# Side-chain changes in a minibinder against an HpcH/HpaI aldolase/citrate lyase domain

The target was an HpcH/HpaI aldolase/citrate lyase domain-containing protein from Agaricales.

Target sequence: MPLDIALRKKIDAGEQAAGVWLTLPSTAIARTMANTANVSWVLIDGEHGLINESHFYDLSNTISASGASPIIRVPAEEVWLIKRALDSGAHGLMVPMANNVQIVRKVVEATKYPPVGIRGFGPMFTHAAGALGATYQASANDDLVIAVQIEHPQAVEEIDLICQEGIDVAFIGPYDLSISMGVEFGGEEHEAAINKILNACKRHGKIAAIFCLTGEQAAKRFTQGFDMVSVTTDIDSLTDGFASALSTATRNFSAN

Starting minibinder sequence: SSASDEAATDEILEELRRLAREMGPKFAKGYRVMAYYLEERRRAGLTNIEEDIRSLLNMAKELLGEDSEGYKVFARYVAELRRRRQ

Structure prediction before any mutation:
Amino acid sequence: MPLDIALRKKIDAGEQAAGVWLTLPSTAIARTMANTANVSWVLIDGEHGLINESHFYDLSNTISASGASPIIRVPAEEVWLIKRALDSGAHGLMVPMANNVQIVRKVVEATKYPPVGIRGFGPMFTHAAGALGATYQASANDDLVIAVQIEHPQAVEEIDLICQEGIDVAFIGPYDLSISMGVEFGGEEHEAAINKILNACKRHGKIAAIFCLTGEQAAKRFTQGFDMVSVTTDIDSLTDGFASALSTATRNFSAN
Amino acid sequence: SSASDEAATDEILEELRRLAREMGPKFAKGYRVMAYYLEERRRAGLTNIEEDIRSLLNMAKELLGEDSEGYKVFARYVAELRRRRQ
Repeated sequence: MPLDIALRKKIDAGEQAAGVWLTLPSTAIARTMANTANVSWVLIDGEHGLINESHFYDLSNTISASGASPIIRVPAEEVWLIKRALDSGAHGLMVPMANNVQIVRKVVEATKYPPVGIRGFGPMFTHAAGALGATYQASANDDLVIAVQIEHPQAVEEIDLICQEGIDVAFIGPYDLSISMGVEFGGEEHEAAINKILNACKRHGKIAAIFCLTGEQAAKRFTQGFDMVSVTTDIDSLTDGFASALSTATRNFSAN
Repeated sequence: SSASDEAATDEILEELRRLAREMGPKFAKGYRVMAYYLEERRRAGLTNIEEDIRSLLNMAKELLGEDSEGYKVFARYVAELRRRRQ
């Protein structure tokens, strides 16, 4: 039986998927975000968010119950980090700084059950994915969404090799990529690298994804042919909303 | 990077932070992201004032909107900065 993974269903249907970034460890915020129209996935940011393993189960269940896919970002490609994330019932994983194909192979090995990989068996709490135990194991290798972040020139050079590995998504960090390449952001070399990744994903039947900070930016990347795009974060939405309302309310406080 | 480039970087960072405070919430995030980017360039030892200015102008177009007041204000600042440093 296939797992109950909303993002996998969208990907398999050839549909584009907008996501949002959760950095605060609140099921109330997570539910609010996941219930927003057109949200297909929510990143649970265990790298830079105020989120750790004690939050994963409840956040994953809250997001999945709202019809979106919980995707956990771990800080690194460590086996123990990956098992803790996936055993929470998350629909998938995001690994930062996948700078070469050797790192990507470690990710694939750690995310897959034997004989494909080395993931240890213990899916007692994978409720968010819709199955436990042997039923979960039977489909996890095929159904979970495994994303790696492409943000280094070596990974761009090796992108065809990376796309041949058992990952589902190549997720571009365009700001970190421009810095690691040492090139002008938005310049010819930077956009050529972004297009190289996109084209490699199309050739190998993989999902090309990219990090955006605004809806306008995200809409342009969807039009360009990206299939997954992050649109905004919880903390940015809160601070922008508060700042907007307070700026309006206080515009006459100081006539400088 | 040269001493002149480091001084220009400091000036641009100060202006980006001022604009983030003063141009309203619609533009504040974009200016903050631009400042973070420039700081990360410096931390990585990649400061190059001409390349950094072009990157910041491209980011301003994407984050603030190409025809927005936020972009136009930054573009005018850049033009003035270049004039003063001739």

All structures and binding outcomes here are predictions, with no experimental measurements behind them.

## 1. M59Q and E62K

Together, M59Q and E62K were predicted to diminish binding sharply, and the starting design remained the incumbent, the best design so far. Both positions lay in the binder's third helix. Met59 had rested against the target's Tyr175 and Phe185, while Glu62 had hydrogen-bonded to target Gln217 and sat near the like-charged target Glu191.

The variant could not be placed reliably on the target, so there were no new contacts to inspect. Flexible, nonpolar methionine suits aromatic neighbours, and a polar amide may have fitted poorly there. The charge reversal at position 62 could also have contributed, even though it removed a potential repulsion.

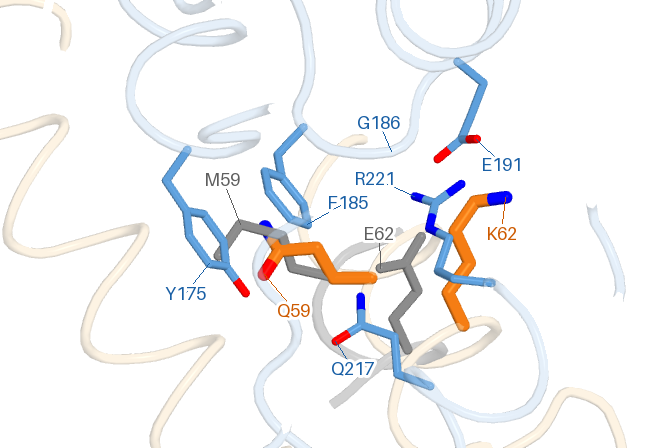
M59Q and E62K, with old side chains in gray, new ones in orange, and target residues including Tyr175, Phe185, Glu191 and Gln217 in blue. Each close-up shows one of several predicted models, with close polar atoms joined by dashes; only those that persist from model to model count as bonds in the text.

## 2. E51V

With E51V, the modelled interaction got much stronger, and this variant became the incumbent. Glu51, in the third helix, had lain against target Glu184 and hydrogen-bonded to its backbone. Val51 kept the packing and gave up the hydrogen bond.

A likely explanation is that the bond had come at the price of holding two negative side chains close together. Valine could cover the nonpolar stem of the target glutamate without that repulsion. A hydrogen bond is worth only what remains after the cost of placing its partners.

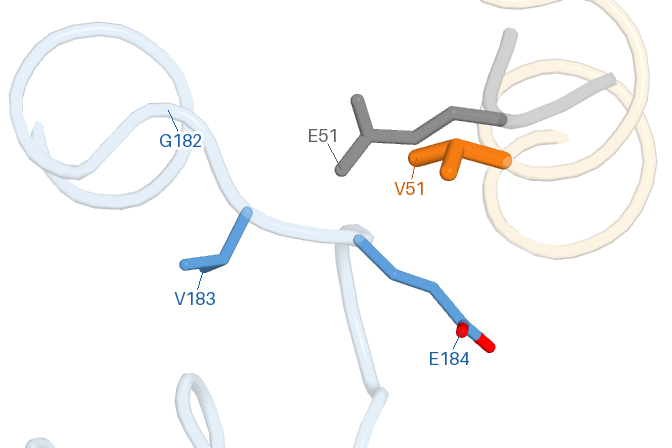
E51V beside target Gly182, Val183 and Glu184.

## 3. V51S

V51S was expected to reduce affinity, so valine stayed. Where Val51 had sat against target Glu184, the smaller serine only grazed it. Both side chains are neutral, which suggests that avoiding a negative charge was only part of what this position needed. Some nonpolar bulk seemed to matter as well.

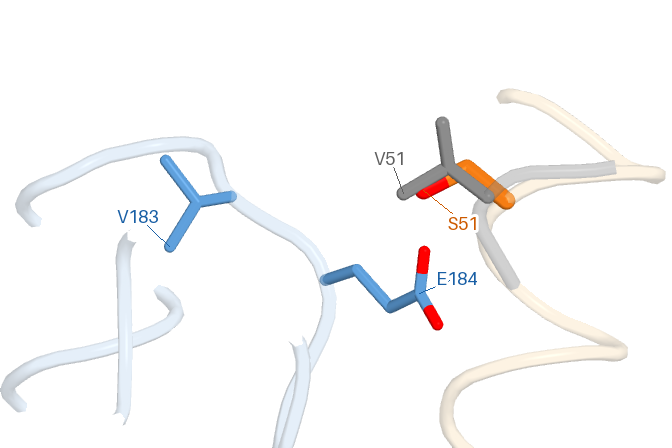
V51S with target Val183 and Glu184.

## 4. E62V

The E62V change was predicted to be tolerated, with binding about level, and the incumbent kept its glutamate. In the incumbent's model, Glu62 hydrogen-bonded to target Gln217 and formed a salt bridge with target Arg221, but also lay near target Glu191. Val62 simply packed against Gln217.

Elsewhere, binder Pro25 gained contact with target Ser247, and binder Leu63 with target Leu213. Binder Lys29 stopped packing against Leu213, and binder Arg32 lost its salt bridge to target Asp240. The gains, including relief from a like charge, may have roughly cancelled the losses.

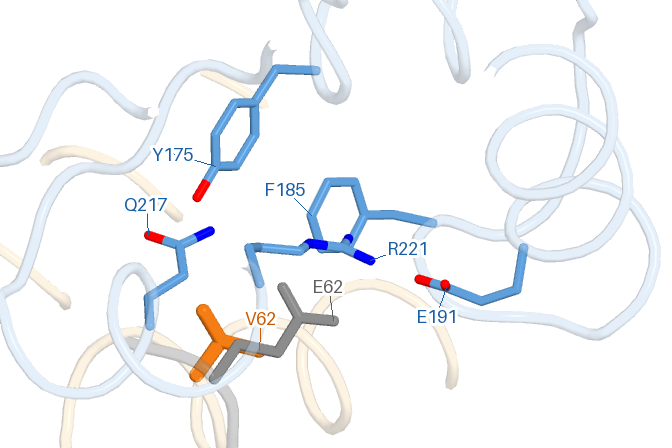
E62V among target Tyr175, Phe185, Glu191, Gln217 and Arg221.

## 5. S55T

S55T was predicted to be severely damaging and was not carried forward. Ser55, in the third helix, had nestled against target Phe185 and hydrogen-bonded to its backbone. With threonine, no dependable bound arrangement emerged.

Threonine retains the hydroxyl but adds a methyl group on the beta carbon. That branch may have crowded the target loop or turned the hydroxyl away from its partner, and it is also less favorable in a helix. Even a conservative change can be costly where a side chain closely approaches the other protein's backbone.

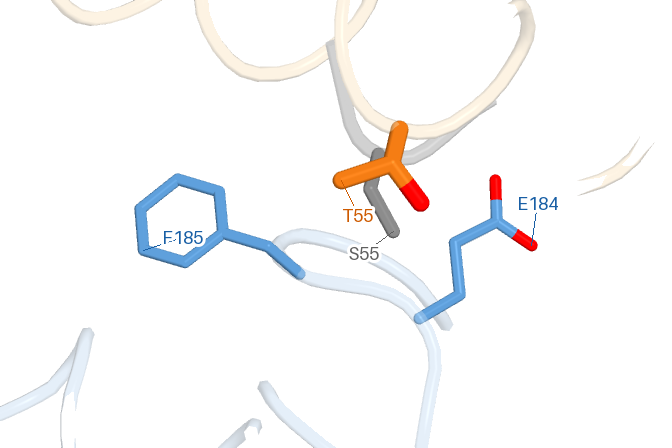
S55T next to target Glu184 and Phe185.

## 6. N58W and M59Y

The modelled interaction got far weaker when N58W was combined with M59Y, leaving the incumbent in place. Binder Asn58 had hydrogen-bonded to target Glu184 and the backbone of target Phe185, while lying against target Gly186. Its neighbour Met59 had contacted the target's Tyr175 and Phe185.

How the variant would sit on the target was uncertain. Tryptophan cannot reproduce the bonding pattern of a small amide, and tyrosine is broader and stiffer than methionine. Crowding was therefore a plausible cause, although neither change was tested alone.

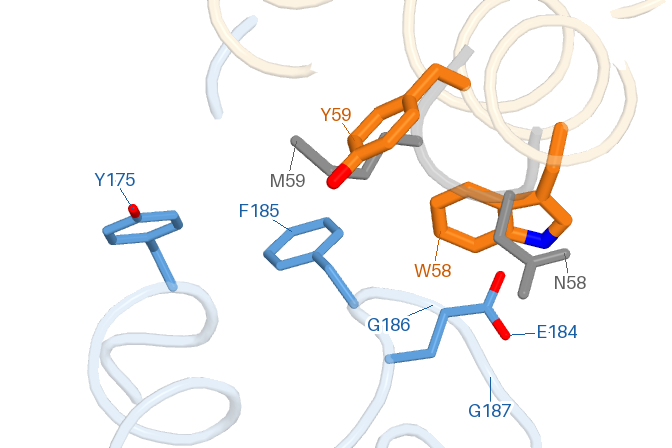
N58W and M59Y with target Tyr175, Glu184, Phe185, Gly186 and Gly187.

## 7. V51H and N58E

Pairing V51H with N58E was expected to reduce affinity greatly, and neither change was kept. His51 maintained valine's contact with target Glu184 and also reached target Val183. Glu58 still touched target Gly186, but lacked asparagine's hydrogen bonds to target Glu184 and the Phe185 backbone. Binder Tyr37 also lost a hydrogen bond to target Ser178.

Asparagine can both donate and accept hydrogen bonds, whereas charged glutamate only accepts them and would repel Glu184. This made position 58 a reasonable suspect, without excluding a cost from the histidine.

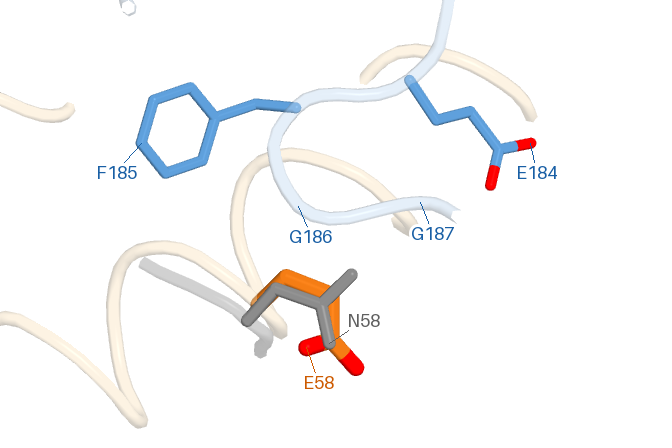
N58E alongside target Glu184, Phe185, Gly186 and Gly187.

## 8. R54A and L63Y

R54A with L63Y, both in the third helix, was predicted to diminish binding, and the incumbent stood. Ala54 still touched target Glu184 but could not form arginine's salt bridge to it. Leu63 had packed against target Thr214 and made a backbone hydrogen bond to it; Tyr63 lay against target Leu213 and Gln217 instead.

Other contacts shifted too. Target Asp240 switched its salt bridge from binder Arg32 to Lys29. Target Tyr175 gained contacts with binder Tyr36 and Tyr37 while losing Met59, and binder Glu62 was no longer close to target Glu191. Losing the charge pair at position 54 may have hurt, but so broad a rearrangement allowed no single explanation.

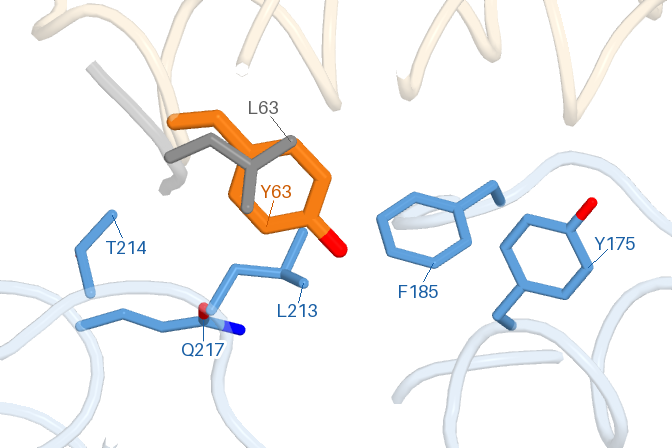
L63Y with target Tyr175, Phe185, Leu213, Thr214 and Gln217.

## 9. K29Y and M59Q

The prediction for K29Y plus M59Q was a much weaker interaction, so both were set aside. Lys29, in the binder's second helix, had formed a salt bridge with target Asp236 and hydrogen bonds to target Thr232 and the Leu213 backbone. It also packed against Leu213 and Asp236. Met59 had supplied its usual contact with target Tyr175 and Phe185.

No trustworthy complex was obtained for the variant. Tyrosine lacks the positive charge that suited Asp236, which could explain some of the loss. M59Q had now appeared in two strongly unfavorable pairs, casting suspicion on it without isolating its effect.

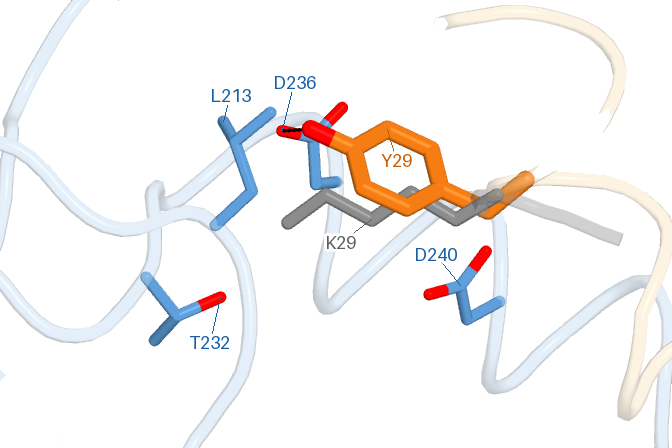
K29Y near target Leu213, Thr232, Asp236 and Asp240.

## 10. K29R and Y36D

K29R and Y36D together were predicted to boost binding, and they joined Val51 in a new incumbent. Arg29 preserved the hydrogen bond to the target's Leu213 backbone and formed salt bridges with both target Asp236 and Asp240, though lysine's bond to target Thr232 was gone. Position 36, also in the second helix, made no consistent target contact as either tyrosine or aspartate.

Binder Arg32 lost its salt bridge to Asp240, while binder Pro25, Glu40 and Leu63 gained packing against target Ser247, Ile179 and Leu213, respectively. Arginine's broad guanidinium group is well suited to spanning acids one helical turn apart. That offered a likely reason for the gain, but an indirect contribution from Asp36 remained possible.

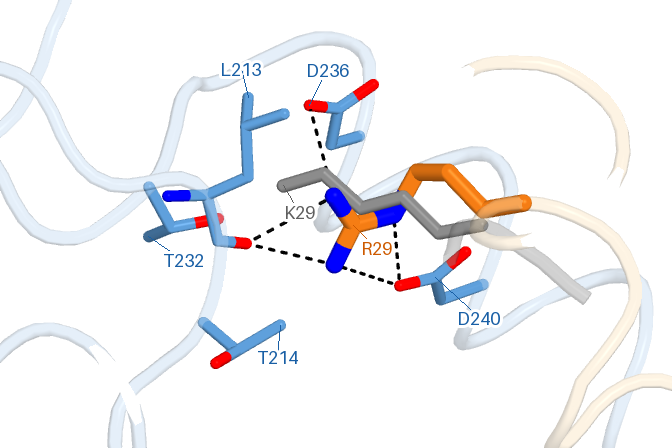
K29R with target Leu213, Thr214, Thr232, Asp236 and Asp240.

## 11. R54L and E62D

The combination of R54L and E62D was predicted to be highly damaging and did not displace the incumbent. Leu54 retained packing against target Glu184 but lost the salt bridge. Asp62 touched target Gln217 without the hydrogen bond that glutamate had made, and no longer sat close to target Glu191.

Aspartate is one methylene shorter and may have lacked the reach for that bond. Both variants that removed Arg54 fared worse despite keeping contact with Glu184, which was consistent with a role for the positive charge, although each carried a second change.

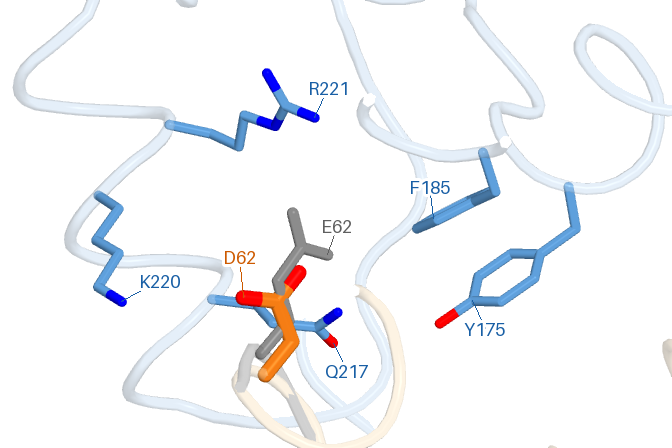
E62D among target Tyr175, Phe185, Gln217, Lys220 and Arg221.

## 12. E62L

On its own, E62L made the modelled interaction weaker, and Glu62 was retained. Leucine settled against target Phe185 and Gln217, removing the like-charge pairing with target Glu191 along with the hydrogen bond to Gln217.

The lost bond could not be the whole explanation, because valine had also lacked it and was tolerated in an earlier incumbent. Leucine's larger size or the altered background may have mattered; the contacts did not settle the question.

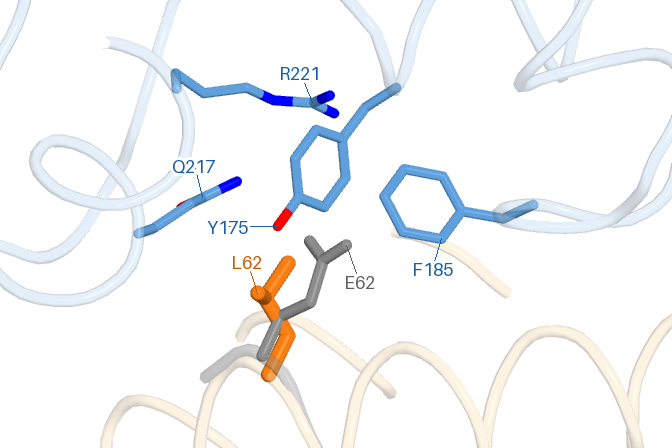
E62L beside target Tyr175, Phe185, Gln217 and Arg221.

## 13. R29A and R41K

Two second-helix changes, R29A and R41K, were expected to reduce affinity substantially and were dropped. Ala29 only brushed target Asp240, having lost arginine's salt bridges to target Asp236 and Asp240 and its hydrogen bond to the Leu213 backbone. Arg41 had made glancing contact with target Ile179, Gly182 and Val183, whereas Lys41 packed against Ile179.

Binder Val51 gained contact with Val183, and binder Leu46 lost contact with Gly182. Since position 41 kept its charge, stripping the polar network from position 29 seemed the likelier cause, though the pair could not prove it.

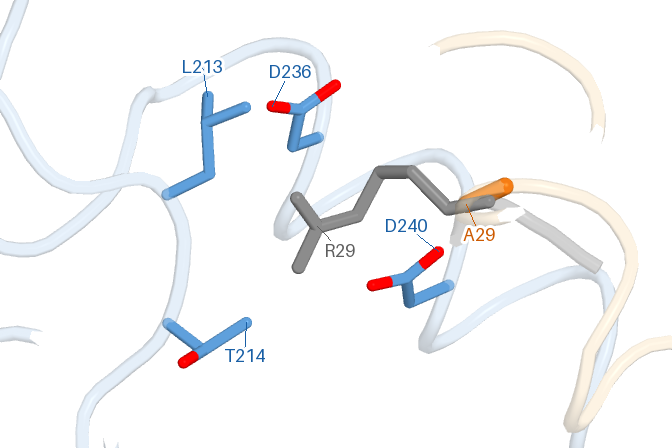
R29A with target Leu213, Thr214, Asp236 and Asp240.

## 14. F27Y and D52N

F27Y with D52N was predicted to be advantageous, and the variant became the incumbent. Neither position 27 in the second helix nor position 52 in the third had a persistent contact with the target, before or after. Elsewhere, binder Arg41 gained a hydrogen bond to the backbone of target Val183, and binder Glu40 lost its contact with target Ile179.

Adding a hydroxyl and removing a negative charge might have adjusted the binder's own packing or eased its approach to an acidic target loop. Direct contacts did not explain the result, and neither change could be credited separately.

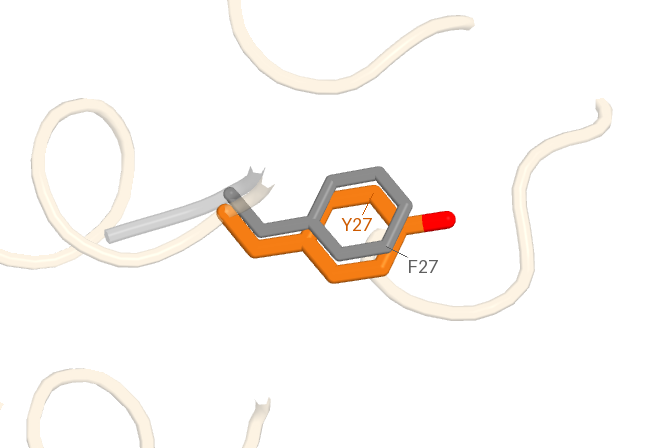
F27Y on the binder, with no target residue near enough to be drawn.

## 15. R32G and L46P

Binding was predicted to diminish with R32G and L46P, so the incumbent was unchanged. Arg32, in the second helix, had lightly touched target Thr239, and Leu46, in a binder loop, had rested against target Ile179 and Gly182. Neither replacement held a regular target contact. Binder Tyr37 lost its packing against target Phe185, as did binder Asn58 against target Gly186, while binder Val51 gained contact with target Val183.

Losing leucine's nonpolar surface may have been costly. Glycine also tends to destabilize helices and proline restricts the backbone, so either could have disturbed contacts further away.

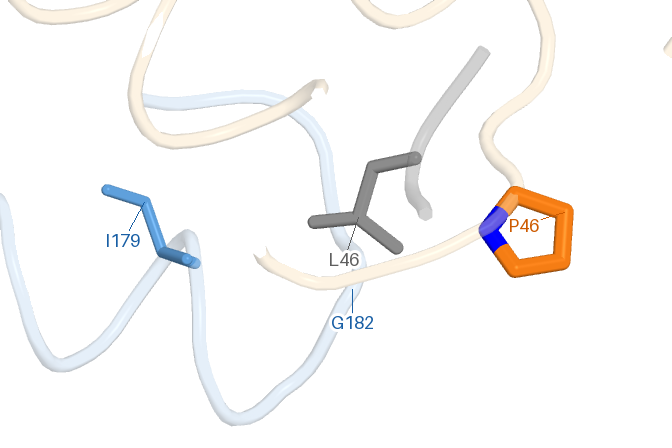
L46P near target Ile179 and Gly182.

## The final design and what the target wants

The best design overall was variant 14, which carried F27Y, K29R, Y36D, E51V and D52N. Its modelled interaction was much stronger than that of the starting design, and its interface was predicted with confidence.

Final sequence: SSASDEAATDEILEELRRLAREMGPKYARGYRVMADYLEERRRAGLTNIEVNIRSLLNMAKELLGEDSEGYKVFARYVAELRRRRQ

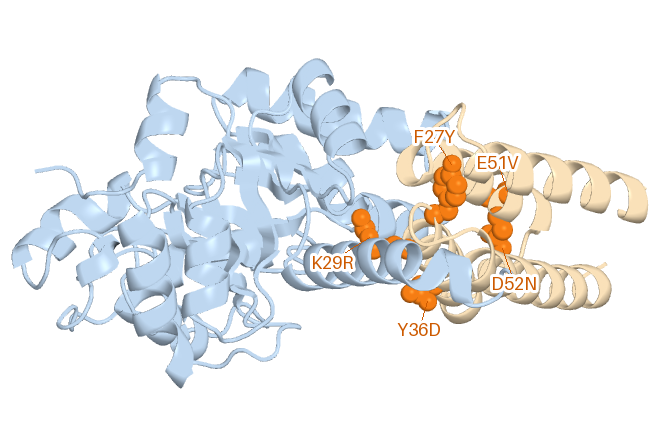
The whole final complex, with the target in pale blue, the binder in pale orange and the side chains that differ from the start as orange spheres.

Along the target's Glu184 to Gly186 loop, the predictions favored a close fit from the binder's third helix. This meant nonpolar valine at 51, positive arginine at 54, small serine at 55 and the asparagine amide at 58, with flexible Met59 against target Tyr175 and Phe185. Single changes supported the choices at 51 and 55, while the others rested on paired changes. At binder position 62, glutamate reached target Gln217, and valine was a tolerated alternative.

At the target's Asp236 and Asp240, the predictions favored a long, positive side chain at binder position 29, with arginine reaching both acids. Further packing surrounded these sites: binder Pro25 met target Ala243, Ser244 and Ser247; binder Val33 and Leu63 met target Leu213; and binder Tyr37, Arg41 and Leu46 gathered around target Ile179. The binder's Tyr27, Asp36 and Asn52 came with favorable pairs but had no clear interface role.

The predictions disfavored glutamate or serine at binder position 51, threonine at 55 and leucine at 62. With less certainty about the individual causes, they also argued against removing the positive charge at 29 or 54, placing a bulky or acidic residue at 58, replacing Met59 with glutamine or tyrosine, shortening Glu62 or reversing its charge, and combining glycine at 32 with proline at 46.